The target is a CRM domain-containing protein from Ignicoccus.

Target sequence: MKELRGRLSQMKPTVHIGKNGLSEAVLNEIKRQLRDKGYVKVKIEKSVIRILEYDRKDVAREVAERLGAELLDVRGRTFVLVDNKKGISLDALVPKKRKRR

Starting antibody Fv, with its heavy chain (HC) and light chain (LC) each numbered sequentially: VH: EVQLQESGPSLVKPSQTLSLTCSVTGDSITSNNWSWIRKFPGNKLEYMGYIDPDGETYYHPSLKSRISITRDTSKNQYYLQLNSVTTEDTATYYCASGGFDVWGAGTTVTVSS VL: DIVLTQSPATLSVTPGDSVSLSCRASQSIVFHVHWYQQKSHESPRLLIKYASRRISGIPSRFSGSGSGTDFTLSINSVETEDFGMYFCQQTKSPPRTFGGGTKLEIK

Predicted structure:
């Protein structure tokens, strides 16, 4: 779990909560990535926190609970959700680059 | 336990500036967002704006030309200034924590000649 | 601005009745609705965050439900201390807005 958290915390976010806030479209994309990959990393844009006064931990918790996912990590303006029923391999988190030394 | 208490005048004349103070105990003024809300006669609530931990502010667009929210971290207080008031600014004014889970008791301000 | 329409404006009940208060949004606010109680001569009191999350210390007879545009605050077996005003608030899109309130009063 600690090693998985470390790997996911360094990944780029693949979903962004932008000026339109946590819309149904954004929530559906989070759900899709959880279904397809077993995890998702979400970033809340700074402008959203300031203008909408979103609480980063509240938003992360509500999304996790509504989607039946585990909230693995909340750091700065990012949070990571995982699907507890999917096996997530550490190898799956490494970029597939055959040219690397 | 976090507590908020409003203070300031109960009567302000039209065209003057309304100035209110919110005193915060049990939390640092720099560790949360701090808001001002008002309730008009007739039970209408209006969110006025907030100051964030960095001292940056957000104001309701209808008020942005007249409102200022500031703070004094050494006194653990934040302030509301509302310029050029009219009788339509008569309301009960509340300060509140960022999650709106703690509110001051409110202070009623009447704008009258 | 997102308009929140609360209905009914007044709800007259006898203690022990169960009631539902409606809040409808002019566009989807997903789950970004919060419910407040305000009794006479008191400040607002947060009851429910994010449609359904009851705040610590709030009696279990209060519950919230809904998503999208239609939200409900339910009070099972109203007690005499429950009479007062109830407001919903949205925080999905600026500016933050409140509903016009529902007055819960004794019949």
């Amino acid at each position: 779990m600690k090693e998985l958290r470390g790997r996911l915390s360094q990944m780029k976010p693949t979903v962004h909560i932008g000026k339109n806030g946590l819309s149904e479209a954004v929530l559906n994309e989070i759900k899709r990535q959880l279904r397809d990959k077993g995890y998702v990393k979400v970033k809340i844009e700074k402008s959203v926190i300031r203008i909408l006064e979103y609480d980063r931990k509240d938003v992360a918790r509500e999304v996790a609970e509504r989607l039946g996912a585990e909230l693995l990590d909340v750091r700065g303006r990012t949070f990571v959700l995982v699907d507890n029923k999917k096996g997530i391999s550490l190898d799956a988190l490494v970029p597939k680059k055959r040219k690397r030394r | 336990e976090v507590q908020l208490q409003e203070s300031g005048p109960s009567l302000v004349k039209p065209s003057q500036t309304l100035s209110l103070t919110c005193s915060v105990t049990g939390d640092s003024i720099t560790s949360n967002n701090w808001s001002w809300i008002r309730k008009f006669p007739g039970n209408k609530l209006e969110y006025m704006g907030y100051i964030d931990p960095d001292g940056e502010t957000y104001y309701h667009p209808s008020l942005k030309s007249r409102i200022s929210i500031t703070r004094d971290t050494s006194k653990n207080q934040y302030y509301l200034q509302l310029n050029s008031v009219t009788t339509e600014d008569t309301a009960t004014y509340y300060c509140a924590s960022g999650g709106f889970d703690v509110w001051g008791a409110g202070t009623t301000v009447t704008v009258s000649s | 601005d997102i308009v929140l329409t609360q209905s009914p404006a007044t709800l007259s009940v006898t203690p022990g009745d169960s009631v539902s208060l409606s809040c409808r949004a002019s566009q989807s606010i997903v789950f970004h609705v919060h419910w407040y109680q305000q009794k006479s001569h008191e400040s607002p009191r947060l009851l429910i965050k994010y449609a359904s999350r009851r705040i610590s210390g709030i009696p279990s007879r209060f519950s919230g439900s809904g998503s999208g545009t239609d939200f409900t605050l339910s009070i099972n077996s109203v007690e005499t201390e429950d009479f007062g005003m109830y407001f919903c608030q949205q925080t999905k899109s600026p500016p933050r807005t409140f509903g016009g309130g529902t007055k819960l009063e004794i019949k």

All structures and binding outcomes here are computed predictions, with no affinity measurements behind them.

Does LC Ser28Gly disrupt the binder's association with the target?

Prediction: No, association is essentially unaffected. Ser28 in CDR-L1 hydrogen-bonds to target Glu24, whereas glycine makes no lasting contact. That bond apparently contributes little, and the starting sequence remains the working design.

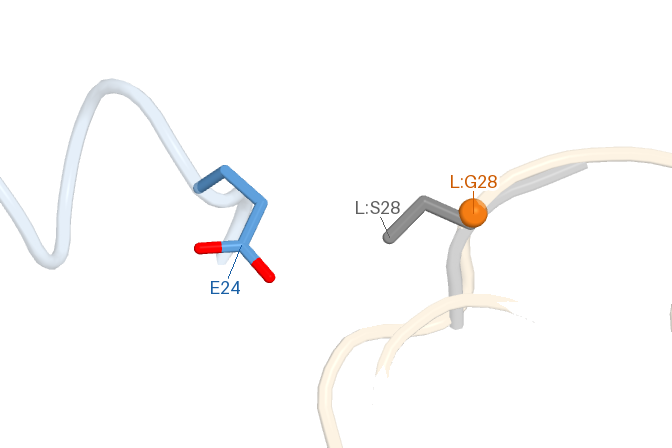
LC Ser28Gly beside target Glu24, with the old side chain in gray, the new in orange and target residues in blue. Here and below, any dashes link polar atoms that lie close in one sampled model; the discussion ignores those that don't recur across predictions.

Is complex formation favoured or disfavoured by HC Tyr58Met?

Prediction: Neither; formation is about the same. Tyrosine and methionine at this CDR-H2 position both rest against target Ile51, so a flexible nonpolar chain seems to serve as well as a ring. The working design keeps Tyr58.

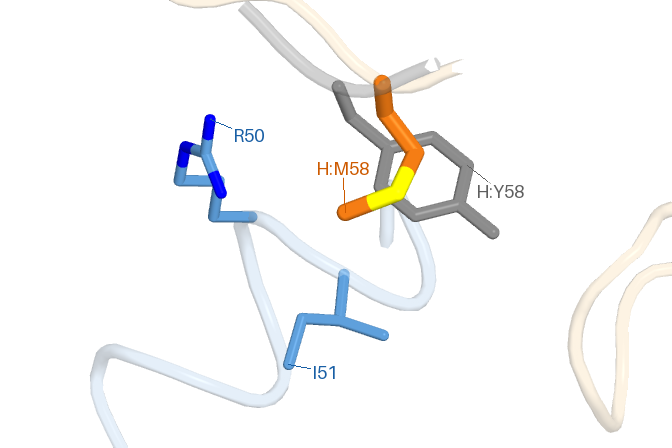
HC Tyr58Met with target Arg50 and Ile51.

How does HC Gly99Arg rate as a modification to binding?

Prediction: Beneficial, most likely. Gly99 in CDR-H3 has no stable contact with the target, while arginine lies against target Asp55 and forms a salt bridge with it. This charge pairing probably outweighs two shifts elsewhere: LC His32 loses contact with target Leu22, and LC Lys49 approaches the like-charged target Arg61. The variant becomes the working design.

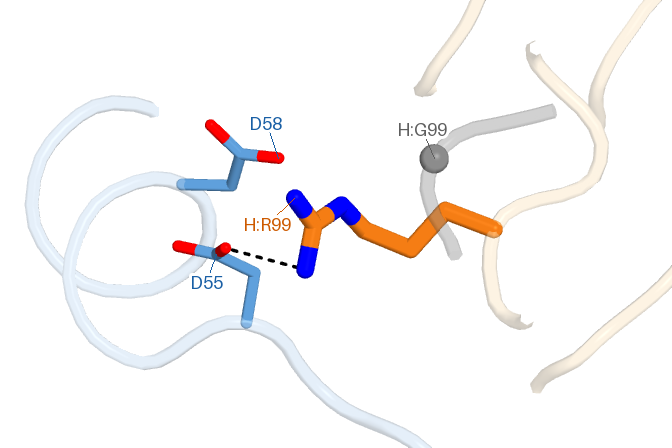
HC Gly99Arg with target Asp55 and Asp58.

Is LC Ser28Phe bad news for binding?

Prediction: Yes, it's bad news. The serine's hydrogen bond to target Glu24 gives way to a ring pressed against that residue. Since glycine loses the bond harmlessly, the likelier problem is a bulky hydrophobic group beside a carboxylate. Ser28 stays.

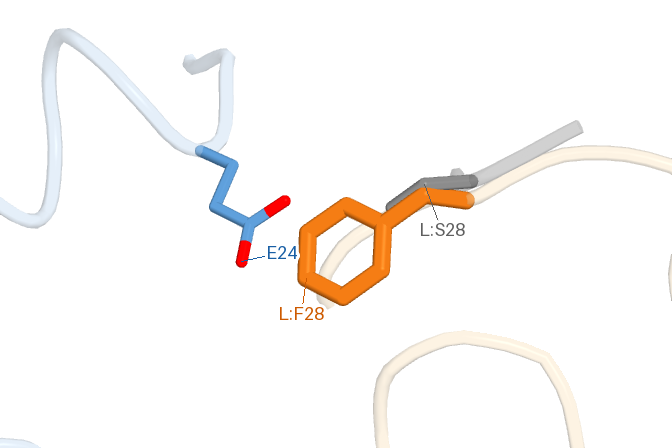
LC Ser28Phe with target Glu24.

Does HC Asn33Glu disrupt association with the target?

Prediction: Yes, association is severely disrupted. Asn33 in CDR-H1 hydrogen-bonds to target Glu53, and with glutamate the complex cannot be modelled with confidence. Repulsion between two acids is a plausible cause, though there is no reliable structure to show it. The working design keeps Asn33.

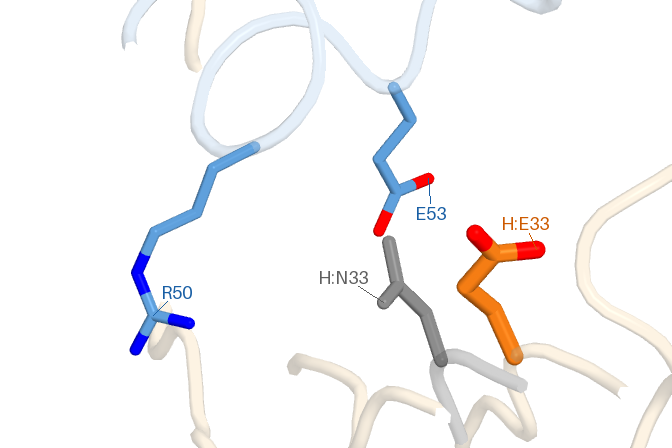
HC Asn33Glu with target Arg50 and Glu53.

Is complex formation favoured or disfavoured by HC Gly98Ser?

Prediction: Neither; formation hardly changes. Gly98 in CDR-H3 only grazes target Glu53, and serine adds a hydrogen bond to it. That glutamate already has polar partners, which may leave little to gain from another. The replacement is not carried forward.

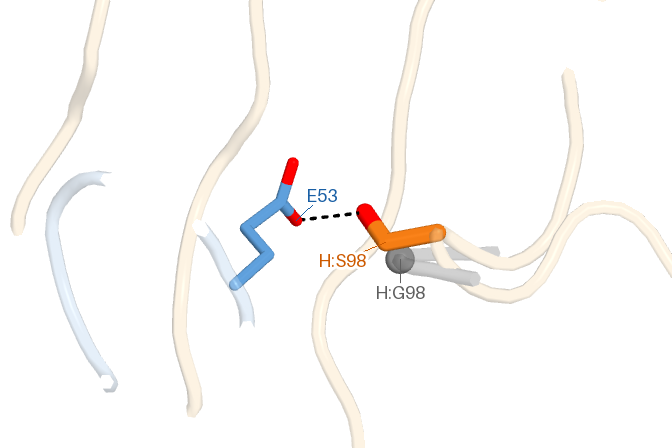
HC Gly98Ser with target Glu53.

How does LC Phe31Leu rate as a modification to binding?

Prediction: Very harmful, most likely. Phe31 in CDR-L1 lies against target Leu22 and the helix residues Glu62 and Arg66. The leucine variant yields no dependable binding arrangement, suggesting that a smaller, branched side chain cannot stand in for the broad, flat ring. Phe31 stays.

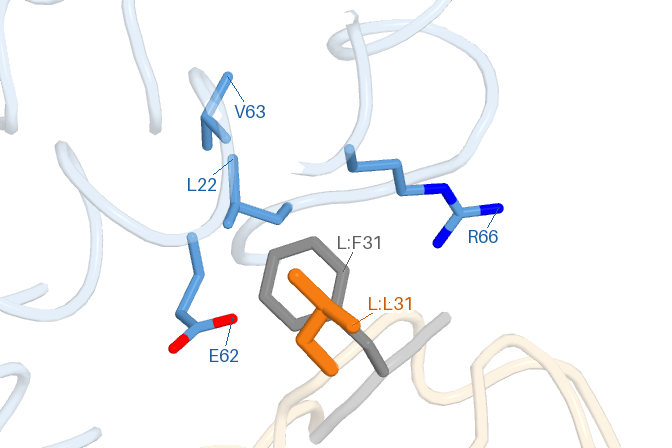
LC Phe31Leu with target Leu22, Glu62, Val63 and Arg66.

Is LC Lys92Gln bad news for binding?

Prediction: No, it's good news. Lys92 in CDR-L3 hydrogen-bonds to the backbone of target Asn20. Glutamine keeps that link, adds one to the backbone of target Leu22 and nestles against that residue. An amide can both donate and accept hydrogen bonds, which probably suits this loop's exposed backbone.

Elsewhere, HC Tyr58 and LC Ser28 gain packing against target Ile51 and Glu24 respectively, while LC Arg96 loses a hydrogen bond to the backbone of target Leu52. This variant is the new working design.

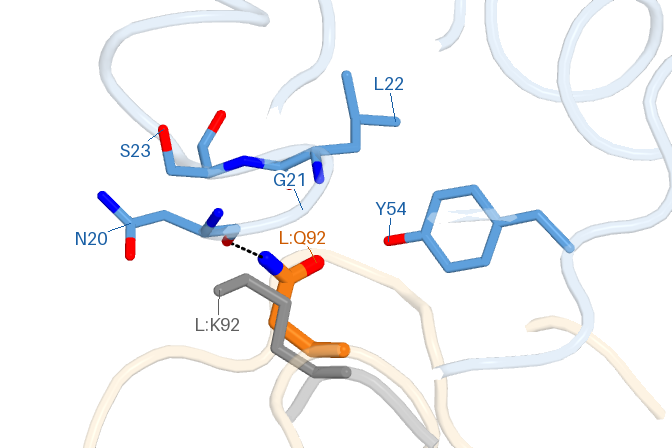
LC Lys92Gln with target Asn20, Gly21, Leu22, Ser23 and Tyr54.

Does LC Phe31Val disrupt association with the target?

Prediction: Yes, association is severely disrupted. In place of the ring spanning target Leu22, Glu62 and Arg66, valine leaves a complex too uncertain to interpret. Together with leucine, it suggests that hydrophobicity alone is not enough here. The working design retains Phe31.

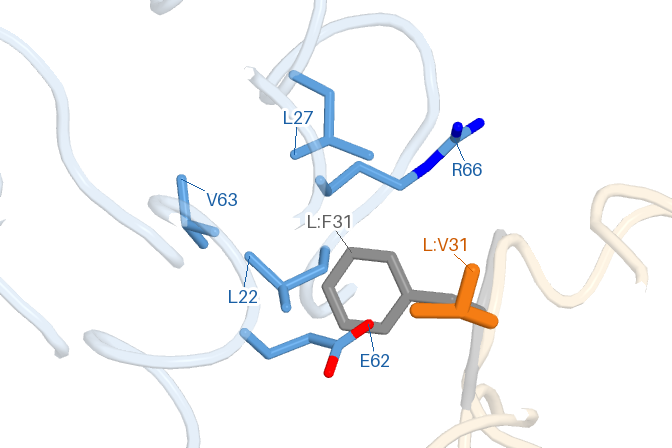
LC Phe31Val with target Leu22, Leu27, Glu62, Val63 and Arg66.

Is complex formation favoured or disfavoured by LC Arg96Gly?

Prediction: Disfavoured. Arg96 in CDR-L3 lies along target Leu52 and Glu53 and forms a salt bridge with the latter; glycine does neither. HC Asn33 also lets go of target Glu53, and HC Tyr58 of target Ile51. New contacts from LC Phe31 and His32 apparently fail to compensate, and Arg96 is kept.

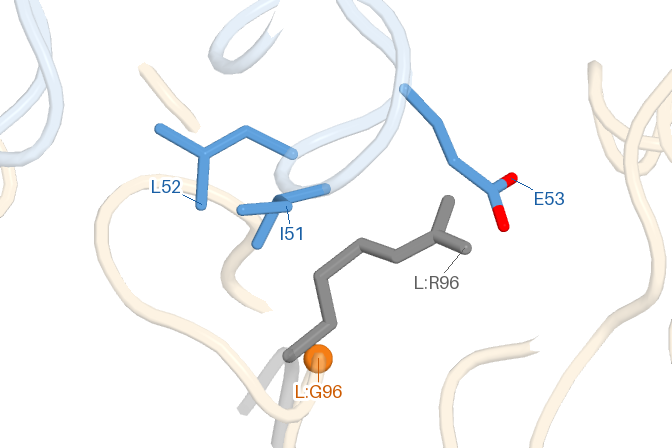
LC Arg96Gly with target Ile51, Leu52 and Glu53.

How does LC His32Phe rate as a modification to binding?

Prediction: Highly beneficial, most likely. His32 in CDR-L1 touches only target Tyr54, whereas phenylalanine also reaches target Leu22 and Val59. These residues form a largely hydrophobic patch that probably prefers a nonpolar ring.

Other contacts appear too: LC Phe31 meets target Val63, HC Arg99 lies against target Glu53, and the LC Gln92 backbone hydrogen-bonds to target Tyr54. The variant takes over as the working design.

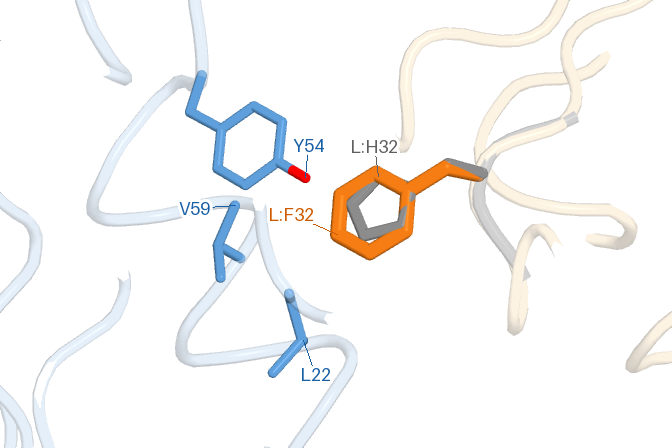
LC His32Phe with target Leu22, Tyr54 and Val59.

Is LC Ser28Thr bad news for binding?

Prediction: No, neither good nor bad. Threonine still touches target Glu24 but lacks serine's hydrogen bond, and LC Gln92 and HC Arg99 shed some contacts. As with glycine, a small residue seems acceptable here even without the bond. Ser28 remains.

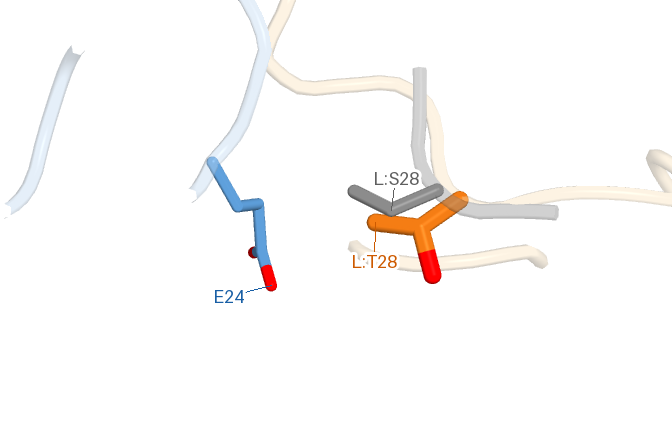
LC Ser28Thr with target Glu24.

Does LC Arg96Thr disrupt association with the target?

Prediction: Yes, association is disrupted. Threonine loses both the packing against target Leu52 and Glu53 and the salt bridge to the latter. HC Arg99 also slips from target Glu53, although CDR-H2 gains contacts with target Arg50 and Ile51. Like glycine, threonine probably lacks the reach and charge this site calls for, so Arg96 stays.

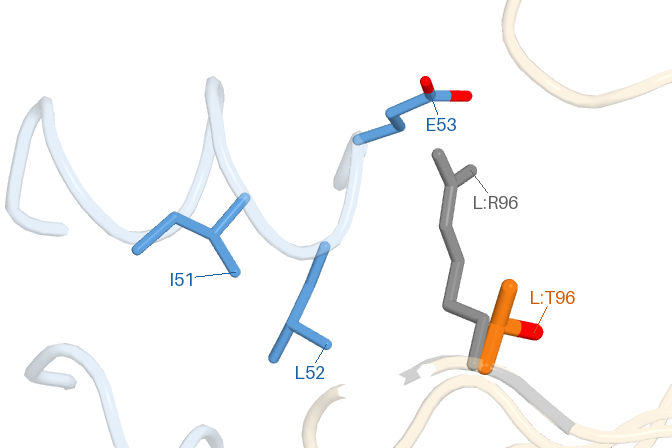
LC Arg96Thr with target Ile51, Leu52 and Glu53.

Is complex formation favoured or disfavoured by LC Arg53Gln?

Prediction: Neither; formation is much the same. Arg53 in CDR-L2 forms salt bridges with target Glu62 and Glu65 but sits against the like-charged target Arg61. Glutamine instead hydrogen-bonds to target Glu62 and the backbone of target Asp58, as neighbouring contacts rearrange. Lost attraction may be balanced by relieved repulsion and the new bonds. The working design keeps Arg53.

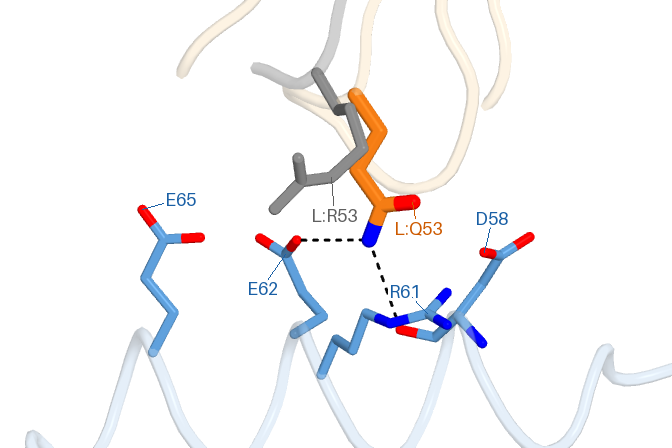
LC Arg53Gln with target Asp58, Arg61, Glu62 and Glu65.

How does LC Val30His rate as a modification to binding?

Prediction: Very harmful, most likely. Val30 in CDR-L1 rests on target Ser23 and Glu24. Histidine leaves target Ser23, hydrogen-bonds to Glu24 and reaches Leu27, while LC Ser28 loses its bond to target Glu24 and HC Arg99 parts from target Glu53. The contacts do not readily explain so large a drop, though the bigger ring may shift how the binder sits. Val30 stays.

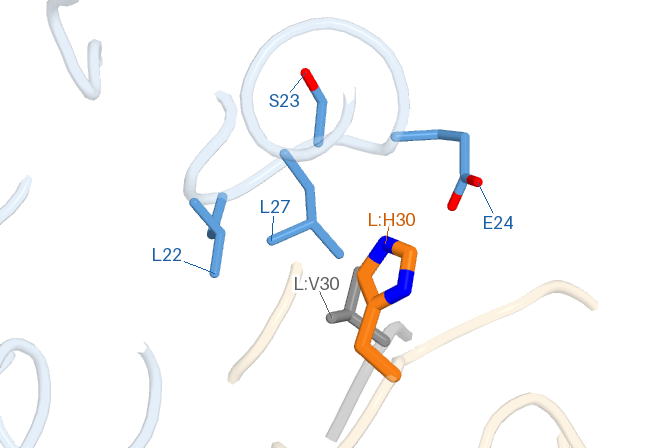
LC Val30His with target Leu22, Ser23, Glu24 and Leu27.

Is LC Phe32Lys bad news for binding?

Prediction: Yes, it's very bad news. Lysine touches and hydrogen-bonds to target Tyr54 but gives up phenylalanine's contacts with target Leu22 and Val59. HC contacts also shift, with Arg99 leaving target Glu53 and pairing with target Asp58. A charge is probably costly in this hydrophobic patch, consistent with phenylalanine outperforming histidine. Phe32 is retained.

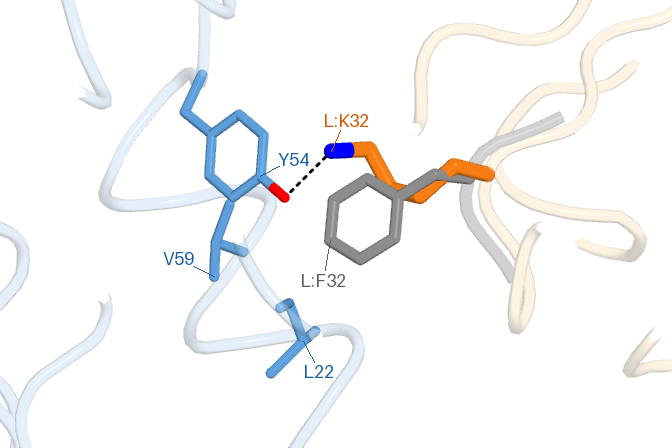
LC Phe32Lys with target Leu22, Tyr54 and Val59.

Does LC Gln92Trp disrupt association with the target?

Prediction: Yes, association is severely disrupted. Tryptophan lies against target Leu22 and Ser23 but loses glutamine's hydrogen bonds to target Asn20, Leu22 and Tyr54. HC Tyr50 and Thr57 also lose contacts with target Arg50. The bulky ring seems a poor substitute for a slim side chain that bonds to the loop backbone, and Gln92 stays.

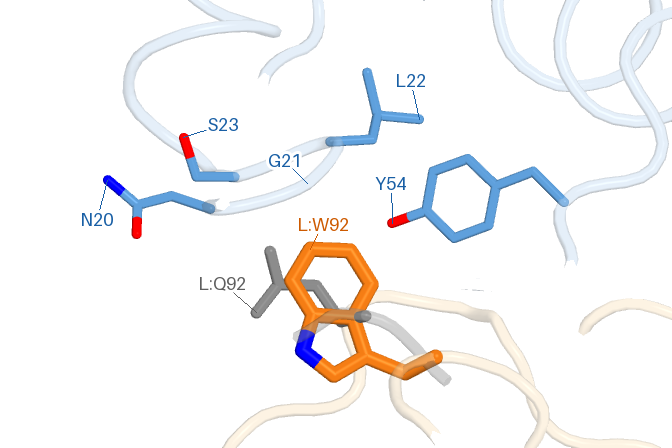
LC Gln92Trp with target Asn20, Gly21, Leu22, Ser23 and Tyr54.

The best design combines HC Gly99Arg, LC Lys92Gln and LC His32Phe. It is predicted to bind far better than the starting antibody, with a confidently modelled interface.

Final sequence: VH: EVQLQESGPSLVKPSQTLSLTCSVTGDSITSNNWSWIRKFPGNKLEYMGYIDPDGETYYHPSLKSRISITRDTSKNQYYLQLNSVTTEDTATYYCASGRFDVWGAGTTVTVSS VL: DIVLTQSPATLSVTPGDSVSLSCRASQSIVFFVHWYQQKSHESPRLLIKYASRRISGIPSRFSGSGSGTDFTLSINSVETEDFGMYFCQQTQSPPRTFGGGTKLEIK

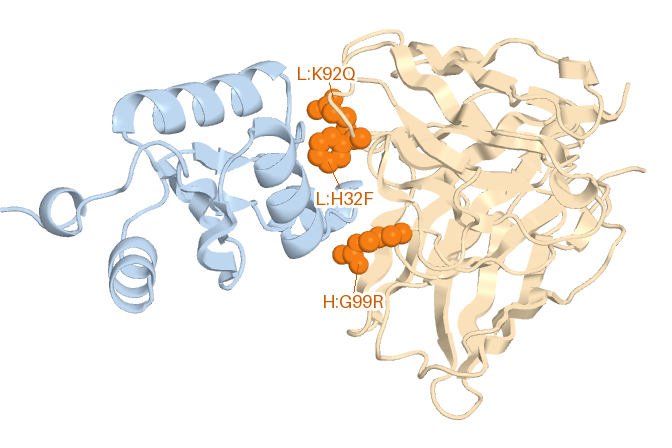
The whole final complex, with the target in pale blue, the binder in pale orange and side chains that differ from the start as orange spheres.

What does this target want from a binder?

The predictions favour phenylalanine at both LC 31 and LC 32, covering the surface around target Leu22, Tyr54, Val59 and Val63. They favour arginine at LC 96 and HC 99, paired with target Glu53 and Asp55 respectively, and a neutral hydrogen-bonding side chain such as asparagine at HC 33. Glutamine at LC 92 suits the backbone of target Asn20 and Leu22, and compact valine suits LC 30. There is more freedom at HC 58, HC 98 and LC 53, and among small residues at LC 28.

The predictions argue against an acid at HC 33, smaller aliphatic residues at LC 31, lysine at LC 32, short uncharged residues at LC 96, and bulky rings at LC 28, 30 or 92. An extra hydrogen bond alone is no assurance of stronger predicted binding.